# Side-chain recognition between a minibinder and 4-carboxymuconolactone decarboxylase protein

The target was 4-carboxymuconolactone decarboxylase protein, or possibly one domain of it.

Target sequence: MNIGQAAEASGLSAKMIRYYERVDLIPPVARTESGYRVYADADIQTLKFIQRARGLGFSVKQMHGLVSLWRDRSRSSANVKAVALEHITELENKIEALNSMRETLQHLAEHCRGDHRPDCPIIEGLSEGQQPPDSPKRSSRRRARANTSVTGTNPSV

Its site was rich in positive charge. Helices supplied Lys15, Arg18, Arg22, Arg54 and Lys61, along with the uncharged Met16, Tyr19, Tyr20 and Val60, while loops contributed Ser13, Arg31, Arg37 and Ser59. The binder was a 91-residue miniprotein that faced this surface mainly with its third and fourth helices.

Starting binder sequence: GYEEKLRRLKEIALEILEAGEPDDIDEMAEEIVDAYERLEEENEDDDEEELDEILFEVMGYAAEYYSKNYGGDADAFLDAFPNVIERRDSQ

The predicted pose of the binder on its target:
């Protein structure tokens, strides 16, 4: 197979196949007398393995380990499992971080009225109560606290 | 030629890296790939493999800059590029 046929068969682009060769994830492949790359069935199976591993979010460094273990006929399945479990932990940490962000915004949104008023817990949470840079001396409400408006000071602090 | 294109893309990549935030790896990688794609469009008649080599050299340059100047993880920076490229290839 040429590189275009290998790309179709593996689901990788020719650019990515060249990259994986450059970083030694696949060995240099055979070439024709004209210098074009030639991919055997074994090369295609390696590229498919890489494509599937990328689909699970493995880094190039992790894929070096996985490809090596896959080729090792004396491999321990414990070593393959260890690589997968470490990656699962990394994925779980990312899920937890994203959930924390979602929960924070949900909490802020639940305390926001969502009406025409300028009061917004979302803005307060993000600014930590600070004013924008160009408002150094504002009593933002006719007196802000003690002097928030003609109606009074207290409630909004 | 090859050396001139490589120099141009490295210069653009350096500007992106200097203006970027250390936490914005995905954005910096995307901007570098954008710059490469413009270079690729200007040189449609060039050898595709030669253009790919330019991109790969600049990816390595960017990751090394990130490690040396921001103290970041060069491998994590490098991994951002396949993510961008593969997403665009699936269009």

Each step altered the best binder so far, called the parent, and was judged against it. All structures and outcomes were computed, and none was checked by experiment.

Step 1. Phe56→Val caused a large decrease in predicted affinity. In the parent, this ring on the binder's third helix lay against target Lys15, Arg18, Tyr19 and Arg22. The variant could not be placed reliably on the target. An aromatic face suits both a neighboring tyrosine and the long stems of basic side chains, and valine was probably too short to cover them.

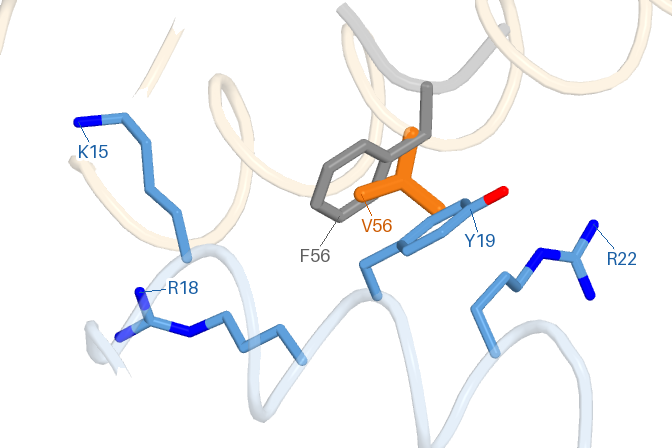
Phe56→Val near target Lys15, Arg18, Tyr19 and Arg22, with the old side chain gray, the new one orange and target residues blue. Dashes in these pictures mark polar contacts in a single prediction; a bond that most other predictions lack is treated as absent in the text.

Step 2. Asp79→Asn ranked lower in silico. On the fourth helix, the amide touched target Ser59 and hydrogen-bonded to the Val60 backbone, just as the acid had. Elsewhere, binder Glu86 lost its hydrogen bond to target Tyr20. That loss, or the removal of a negative charge near a basic surface, may have mattered, but the local contacts offered no explanation.

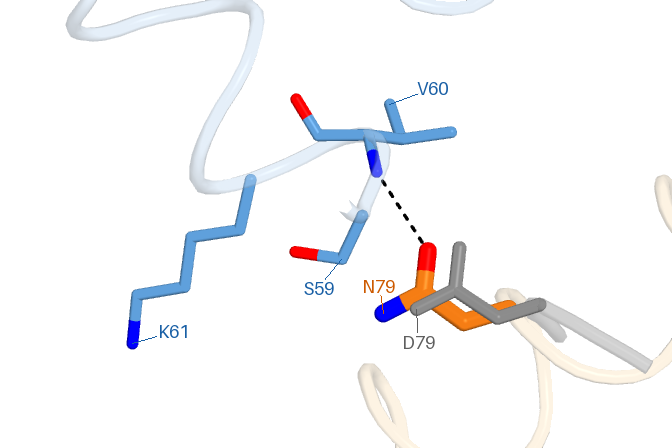
Asp79→Asn beside target Ser59, Val60 and Lys61.

Step 3. With Asp89→Tyr, predicted affinity was essentially unchanged. Near the end of the fourth helix, a hydrogen bond to target Ser13 gave way to packing against Lys15. Binder Glu40 gained a salt bridge to that lysine, while binder Glu86 left target Tyr20 and Arg54 to bond with Ser13. The gains and losses apparently balanced, and the parent was retained.

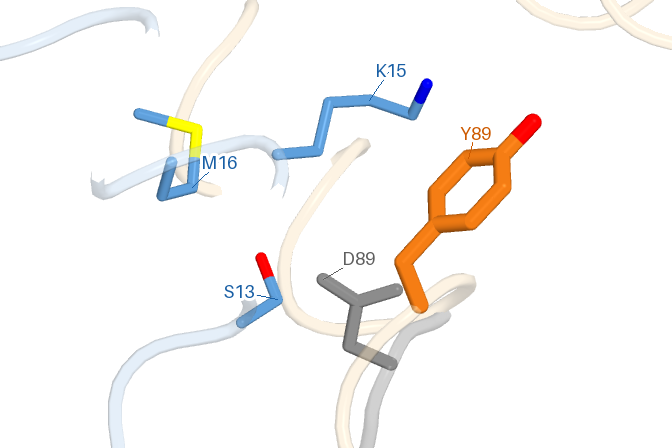
Asp89→Tyr with target Ser13, Lys15 and Met16.

Step 4. Asp52→Arg + Leu55→Asn underperformed severely in silico. Both positions lay on the third helix, where Asp52 had formed salt bridges with target Lys15 and Arg18 and Leu55 had only grazed Lys15. No dependable binding geometry emerged. Arginine may have been repelled by the aspartate's former partners, and asparagine may have weakened the helix, but the effects could not be separated.

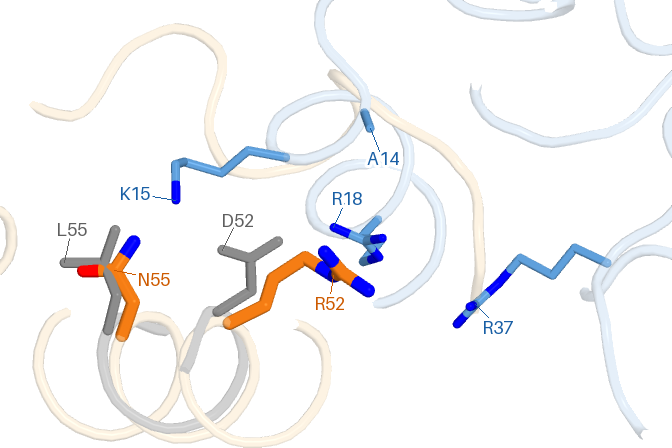
Asp52→Arg + Leu55→Asn, laid onto the parent's pose, near target Lys15, Arg18 and Arg37.

Step 5. The predicted effect of Glu49→Arg was strongly negative. The glutamate, on the third helix, had rested against target Arg18 and paired with Arg37. Arginine kept neither contact and sat near the like charge of target Arg31. The binder shifted, and its Glu86 lost the bond to target Tyr20. Trading attraction for repulsion was the likely cause.

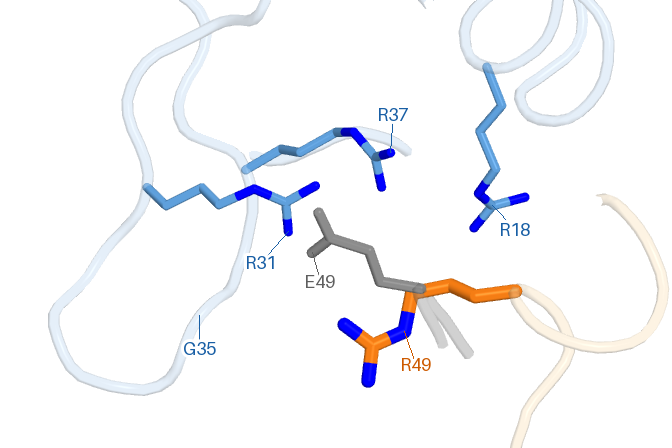
Glu49→Arg among target Arg18, Arg31 and Arg37.

Step 6. Asp52→Leu decreased predicted affinity. Leucine still packed against target Lys15 and Arg18 but could form no salt bridges. Binder Tyr36 and Phe56 also lost hold of Lys15, and binder Glu86 exchanged target Tyr20 for Ser13. A new salt bridge from binder Asp89 to Lys15 did not make up the difference, suggesting that position 52 needed charge as well as shape.

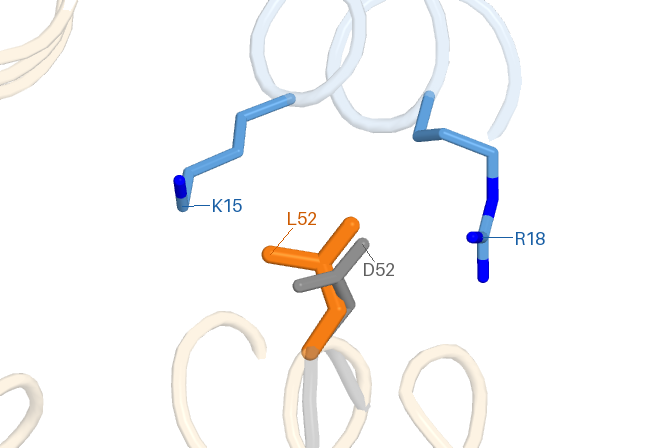
Asp52→Leu beside target Lys15 and Arg18, with the parent laid onto the new pose.

Step 7. Leu78→Ile ranked below the parent. Either side chain, on the fourth helix, only brushed target Tyr19, although the bond between binder Glu86 and target Tyr20 disappeared again. Isoleucine branches close to the backbone and may have fitted the helix less comfortably. The direct contacts did not account for the result.

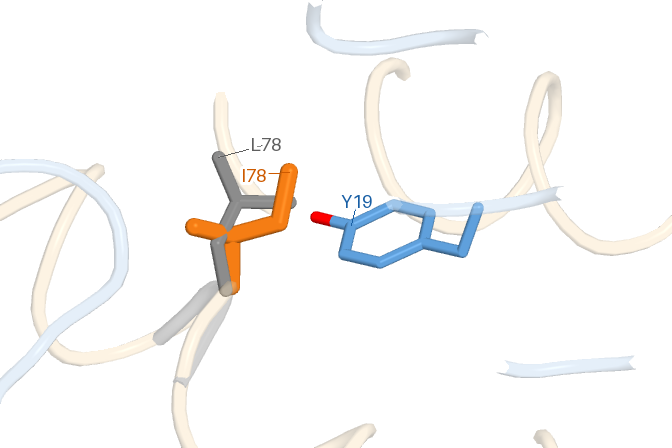
Leu78→Ile near target Tyr19, with the parent laid onto the new pose.

Step 8. Predicted affinity decreased sharply with Phe56→Thr + Glu86→Phe. The pair removed the ring spanning target Lys15, Arg18, Tyr19 and Arg22, together with a fourth-helix acid that had touched Met16 and bonded to Tyr20 and Arg54. The variant's placement was uncertain. Shortening position 56 had been enough to do this in step 1, so the part played by Phe86 remained unknown.

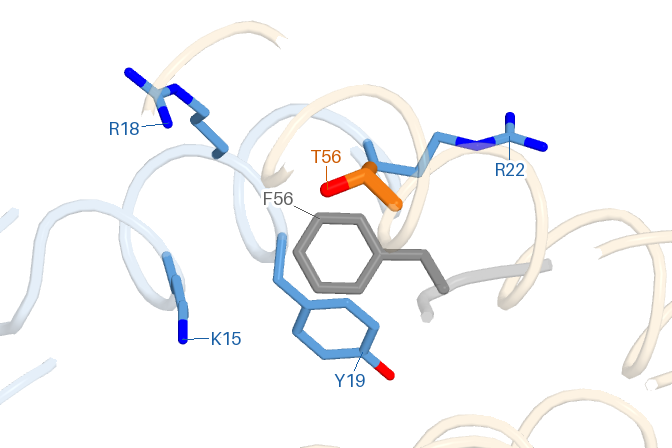
The Phe56→Thr edit with target Lys15, Arg18, Tyr19 and Arg22.

Step 9. Glu57→Asp + Lys68→Glu performed about as well as the parent in silico. On the third helix, the shorter acid at position 57 preserved the salt bridge to target Arg22, and position 68 had no lasting target contact with either charge. The flexible arginine could presumably reach an acid of either length. Neither edit was kept.

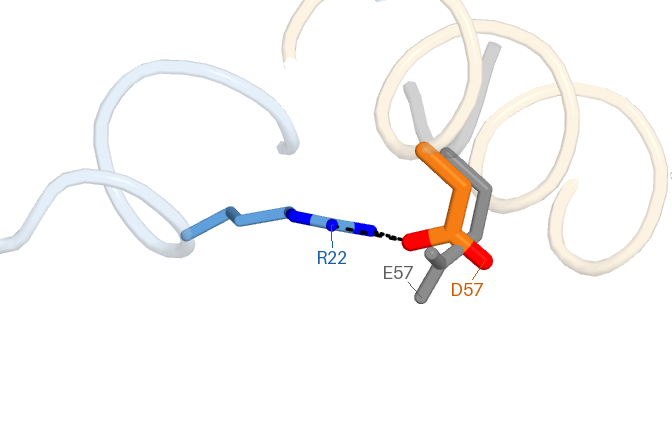
The Glu57→Asp edit opposite target Arg22.

Step 10. For Met59→Leu + Ile85→Leu, the predicted effect was negative. Binder Met59, on the third helix, had packed against target Tyr19, which leucine scarcely reached. Leu85, on the fourth, kept the isoleucine's contacts with target Lys15 and Met16, while binder Glu86 lost its bond to Tyr20. Looser packing on Tyr19 was a plausible cause, though neither edit was tested alone.

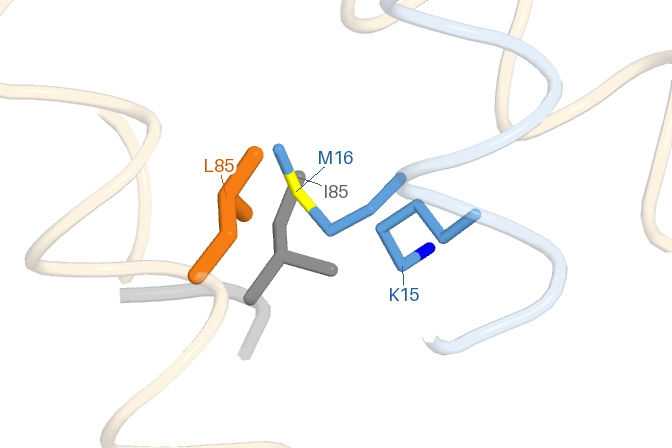
The Ile85→Leu edit against target Lys15 and Met16.

Step 11. Asp52→Lys ranked far lower. A positive side chain replaced the acid that had bridged target Lys15 and Arg18, and the complex had no convincing modelled arrangement. Read with step 6, this suggested an electrostatic order of preference at position 52: negative first, then neutral, then positive.

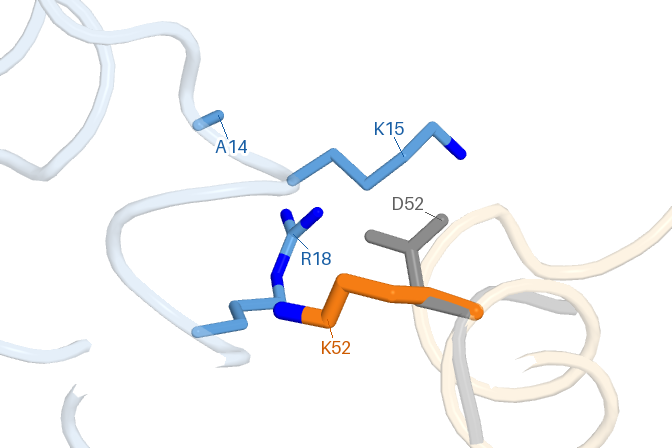
Asp52→Lys, laid onto the parent's pose, near target Lys15 and Arg18.

Step 12. Ile12→Ala + Asp79→Asn outperformed the parent in silico. Position 12, on the first helix, made no persistent target contact before or after. Asn79 stayed against target Ser59 but lost the hydrogen bond to the Val60 backbone, while binder Pro82 gained packing on Val60. Because Asp79→Asn alone had ranked lower, the benefit appeared to depend on Ala12, either by itself or in combination. A change in how the binder's helices settled was possible, but the contacts did not establish it. Both edits passed into the new parent.

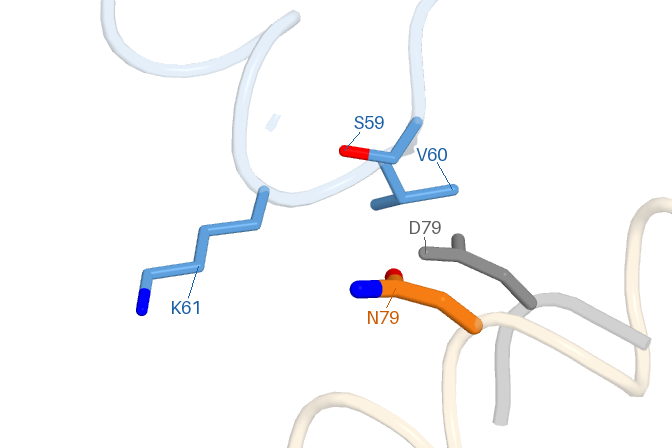
The Asp79→Asn edit with target Ser59, Val60 and Lys61.

Step 13. Asp89→Val brought a steep decrease in predicted affinity. Valine touched target Ser13 but could not hydrogen-bond to it. Binder Glu86 took up that bond and pressed against target Arg54, losing Tyr20, and binder Pro82 came away from target Tyr19 and Val60. Since tyrosine had been tolerated here in the earlier parent, the wider disturbance of the fourth helix seemed a better explanation than the loss of the acid alone.

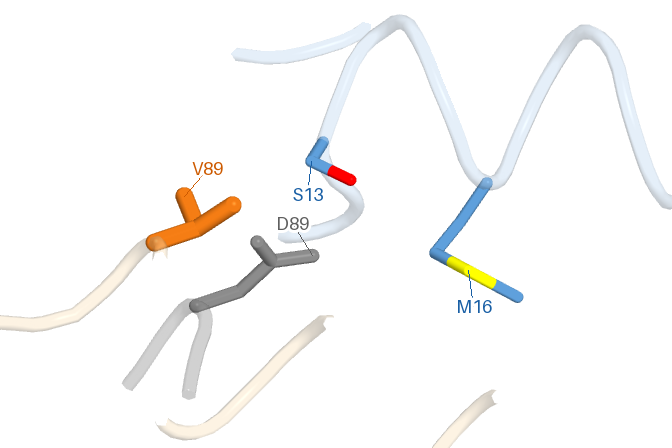
Asp89→Val beside target Ser13 and Met16.

Step 14. Glu49→Tyr + Asp89→Glu had a large negative predicted effect. Tyr49 kept the packing on target Arg18 but gave up the salt bridge to Arg37. Glu89 still bonded to target Ser13 and also touched Lys15. As in step 13, binder Pro82 lost target Tyr19 and Val60, and binder Glu86 lost Tyr20. Either the missing charge at 49 or the longer side chain at 89 could have been responsible.

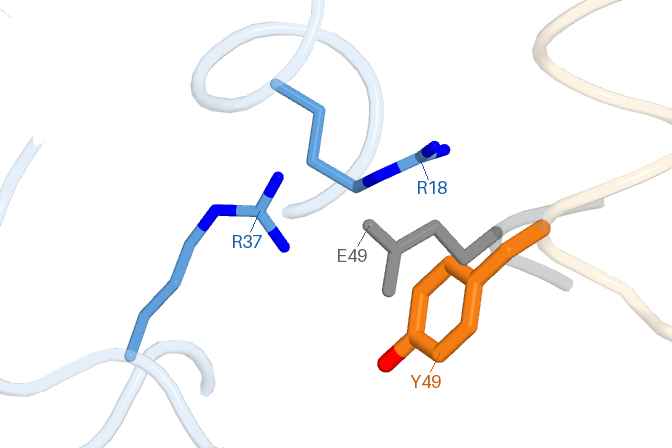
The Glu49→Tyr edit with target Arg18 and Arg37.

Step 15. Asn79→Thr + Pro82→Asn ranked well below the parent. Thr79 made only glancing contact with target Ser59 and Val60. Proline, on the fourth helix, had covered target Met16, Tyr19 and Val60, whereas asparagine retained only Met16. Binder Asn83 and Glu86 lost their hydrogen bonds to target Arg54 and Tyr20, respectively, and the few new contacts included a bond from binder Asp75 to target Ser59. A polar amide probably suited this hydrophobic patch poorly, although Thr79 may have shared the blame.

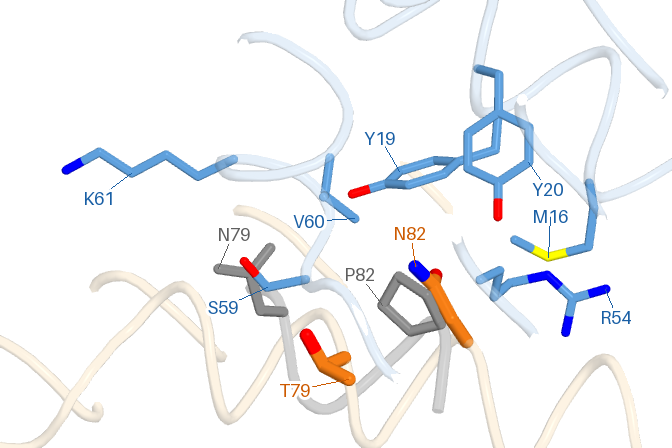
Asn79→Thr + Pro82→Asn near target Met16, Tyr19, Arg54, Ser59 and Val60.

Step 16. Pro82→Val increased predicted affinity. Valine packed against the same target residues as proline: Met16, Tyr19 and Val60. Binder Asn79 gained a hydrogen bond to target Arg54 and binder Asp89 drew against Ser13, while binder Ile85 lost contact with Lys15. Valine preserved a compact nonpolar surface and supplied the backbone NH that proline lacks, which may have steadied the helix. This variant became the parent.

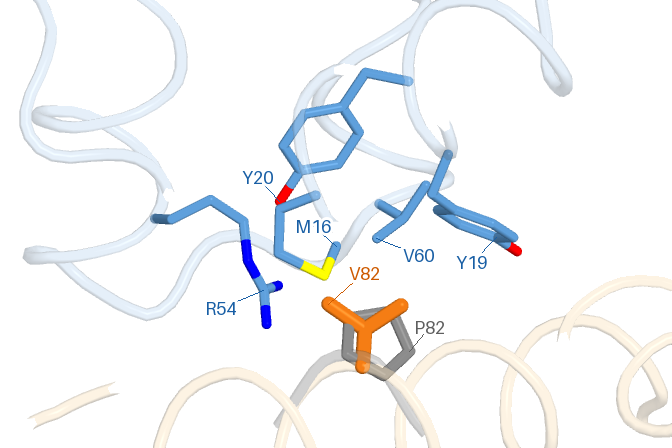
Pro82→Val among target Met16, Tyr19, Tyr20, Arg54 and Val60.

Step 17. Phe56→Trp underperformed in silico. The larger ring still lay against target Lys15, Tyr19 and Arg22, but both it and binder Asp52 lost their packing on Arg18. An aromatic residue apparently sufficed to preserve the complex, as valine had not, yet the indole seemed to fit less closely than the phenyl ring.

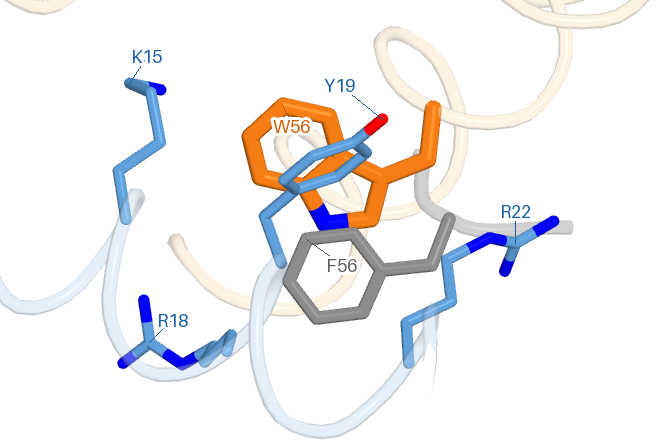
Phe56→Trp against target Lys15, Arg18, Tyr19 and Arg22.

Step 18. Under Glu86→Trp + Asp89→Phe, predicted affinity decreased greatly. Trp86 leaned on target Arg54 but lacked the glutamate's salt bridge, its bond to Tyr20 and its contact with Met16. Phe89 left target Ser13 for Lys15, which binder Ile85 also regained. Binder Asn79 lost its hydrogen bonds to target Arg54 and the Val60 backbone, and binder Val82 lost Met16. Together, the bulky rings seemed to dismantle the polar network of the fourth helix.

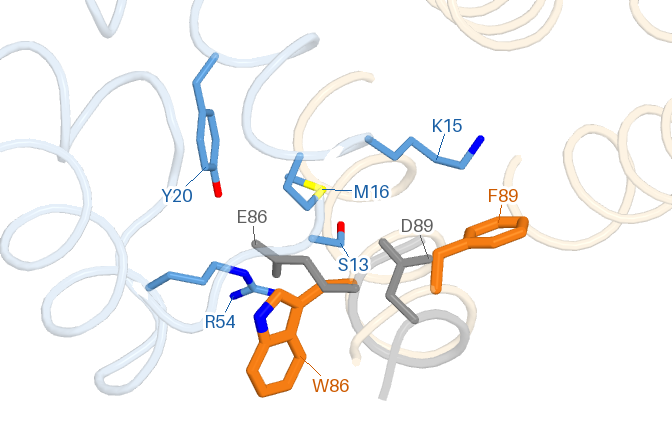
Glu86→Trp + Asp89→Phe with target Ser13, Lys15, Met16, Tyr20 and Arg54.

The best design was the product of step 16, carrying Ile12→Ala + Asp79→Asn + Pro82→Val. It ranked far above the starting binder in silico, and its interface was modelled with confidence.

Final binder sequence: GYEEKLRRLKEAALEILEAGEPDDIDEMAEEIVDAYERLEEENEDDDEEELDEILFEVMGYAAEYYSKNYGGDADAFLNAFVNVIERRDSQ

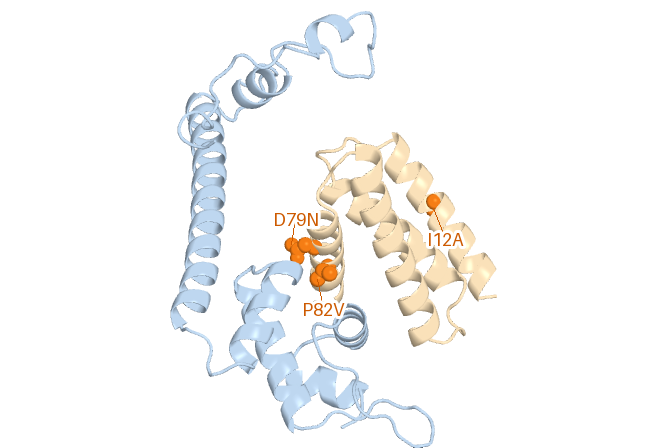
The final complex, with the target pale blue, the binder pale orange and side chains that differ from the start shown as orange spheres.

The predictions favored a binder with nonpolar anchors bordered by acids. On the third helix, Phe56 suited the surface formed by target Lys15, Arg18, Tyr19 and Arg22 better than a smaller or larger residue, with binder Met59 also covering Tyr19. Acids were preferred at position 49, facing target Arg37, and at 52, facing Lys15 and Arg18. Binder Glu53 and Glu57 paired with target Arg22, and aspartate appeared acceptable at 57.

On the fourth helix, the predictions favored valine at 82, against target Met16, Tyr19 and Val60, with binder Ile85 also on Met16. Around these, the best design used polar side chains: Asn79, Asn83 and Glu86 for target Arg54, Glu86 also for Tyr20, Asp89 for Ser13 and Asp75 for Lys61. Asn79 was favored only in the company of Ala12, which lay away from the interface. The computed outcomes argued most strongly against positive charge at 49 or 52, a small side chain at 56 and valine at 89, and against the paired changes that put a polar residue at 82 or aromatic bulk at both 86 and 89.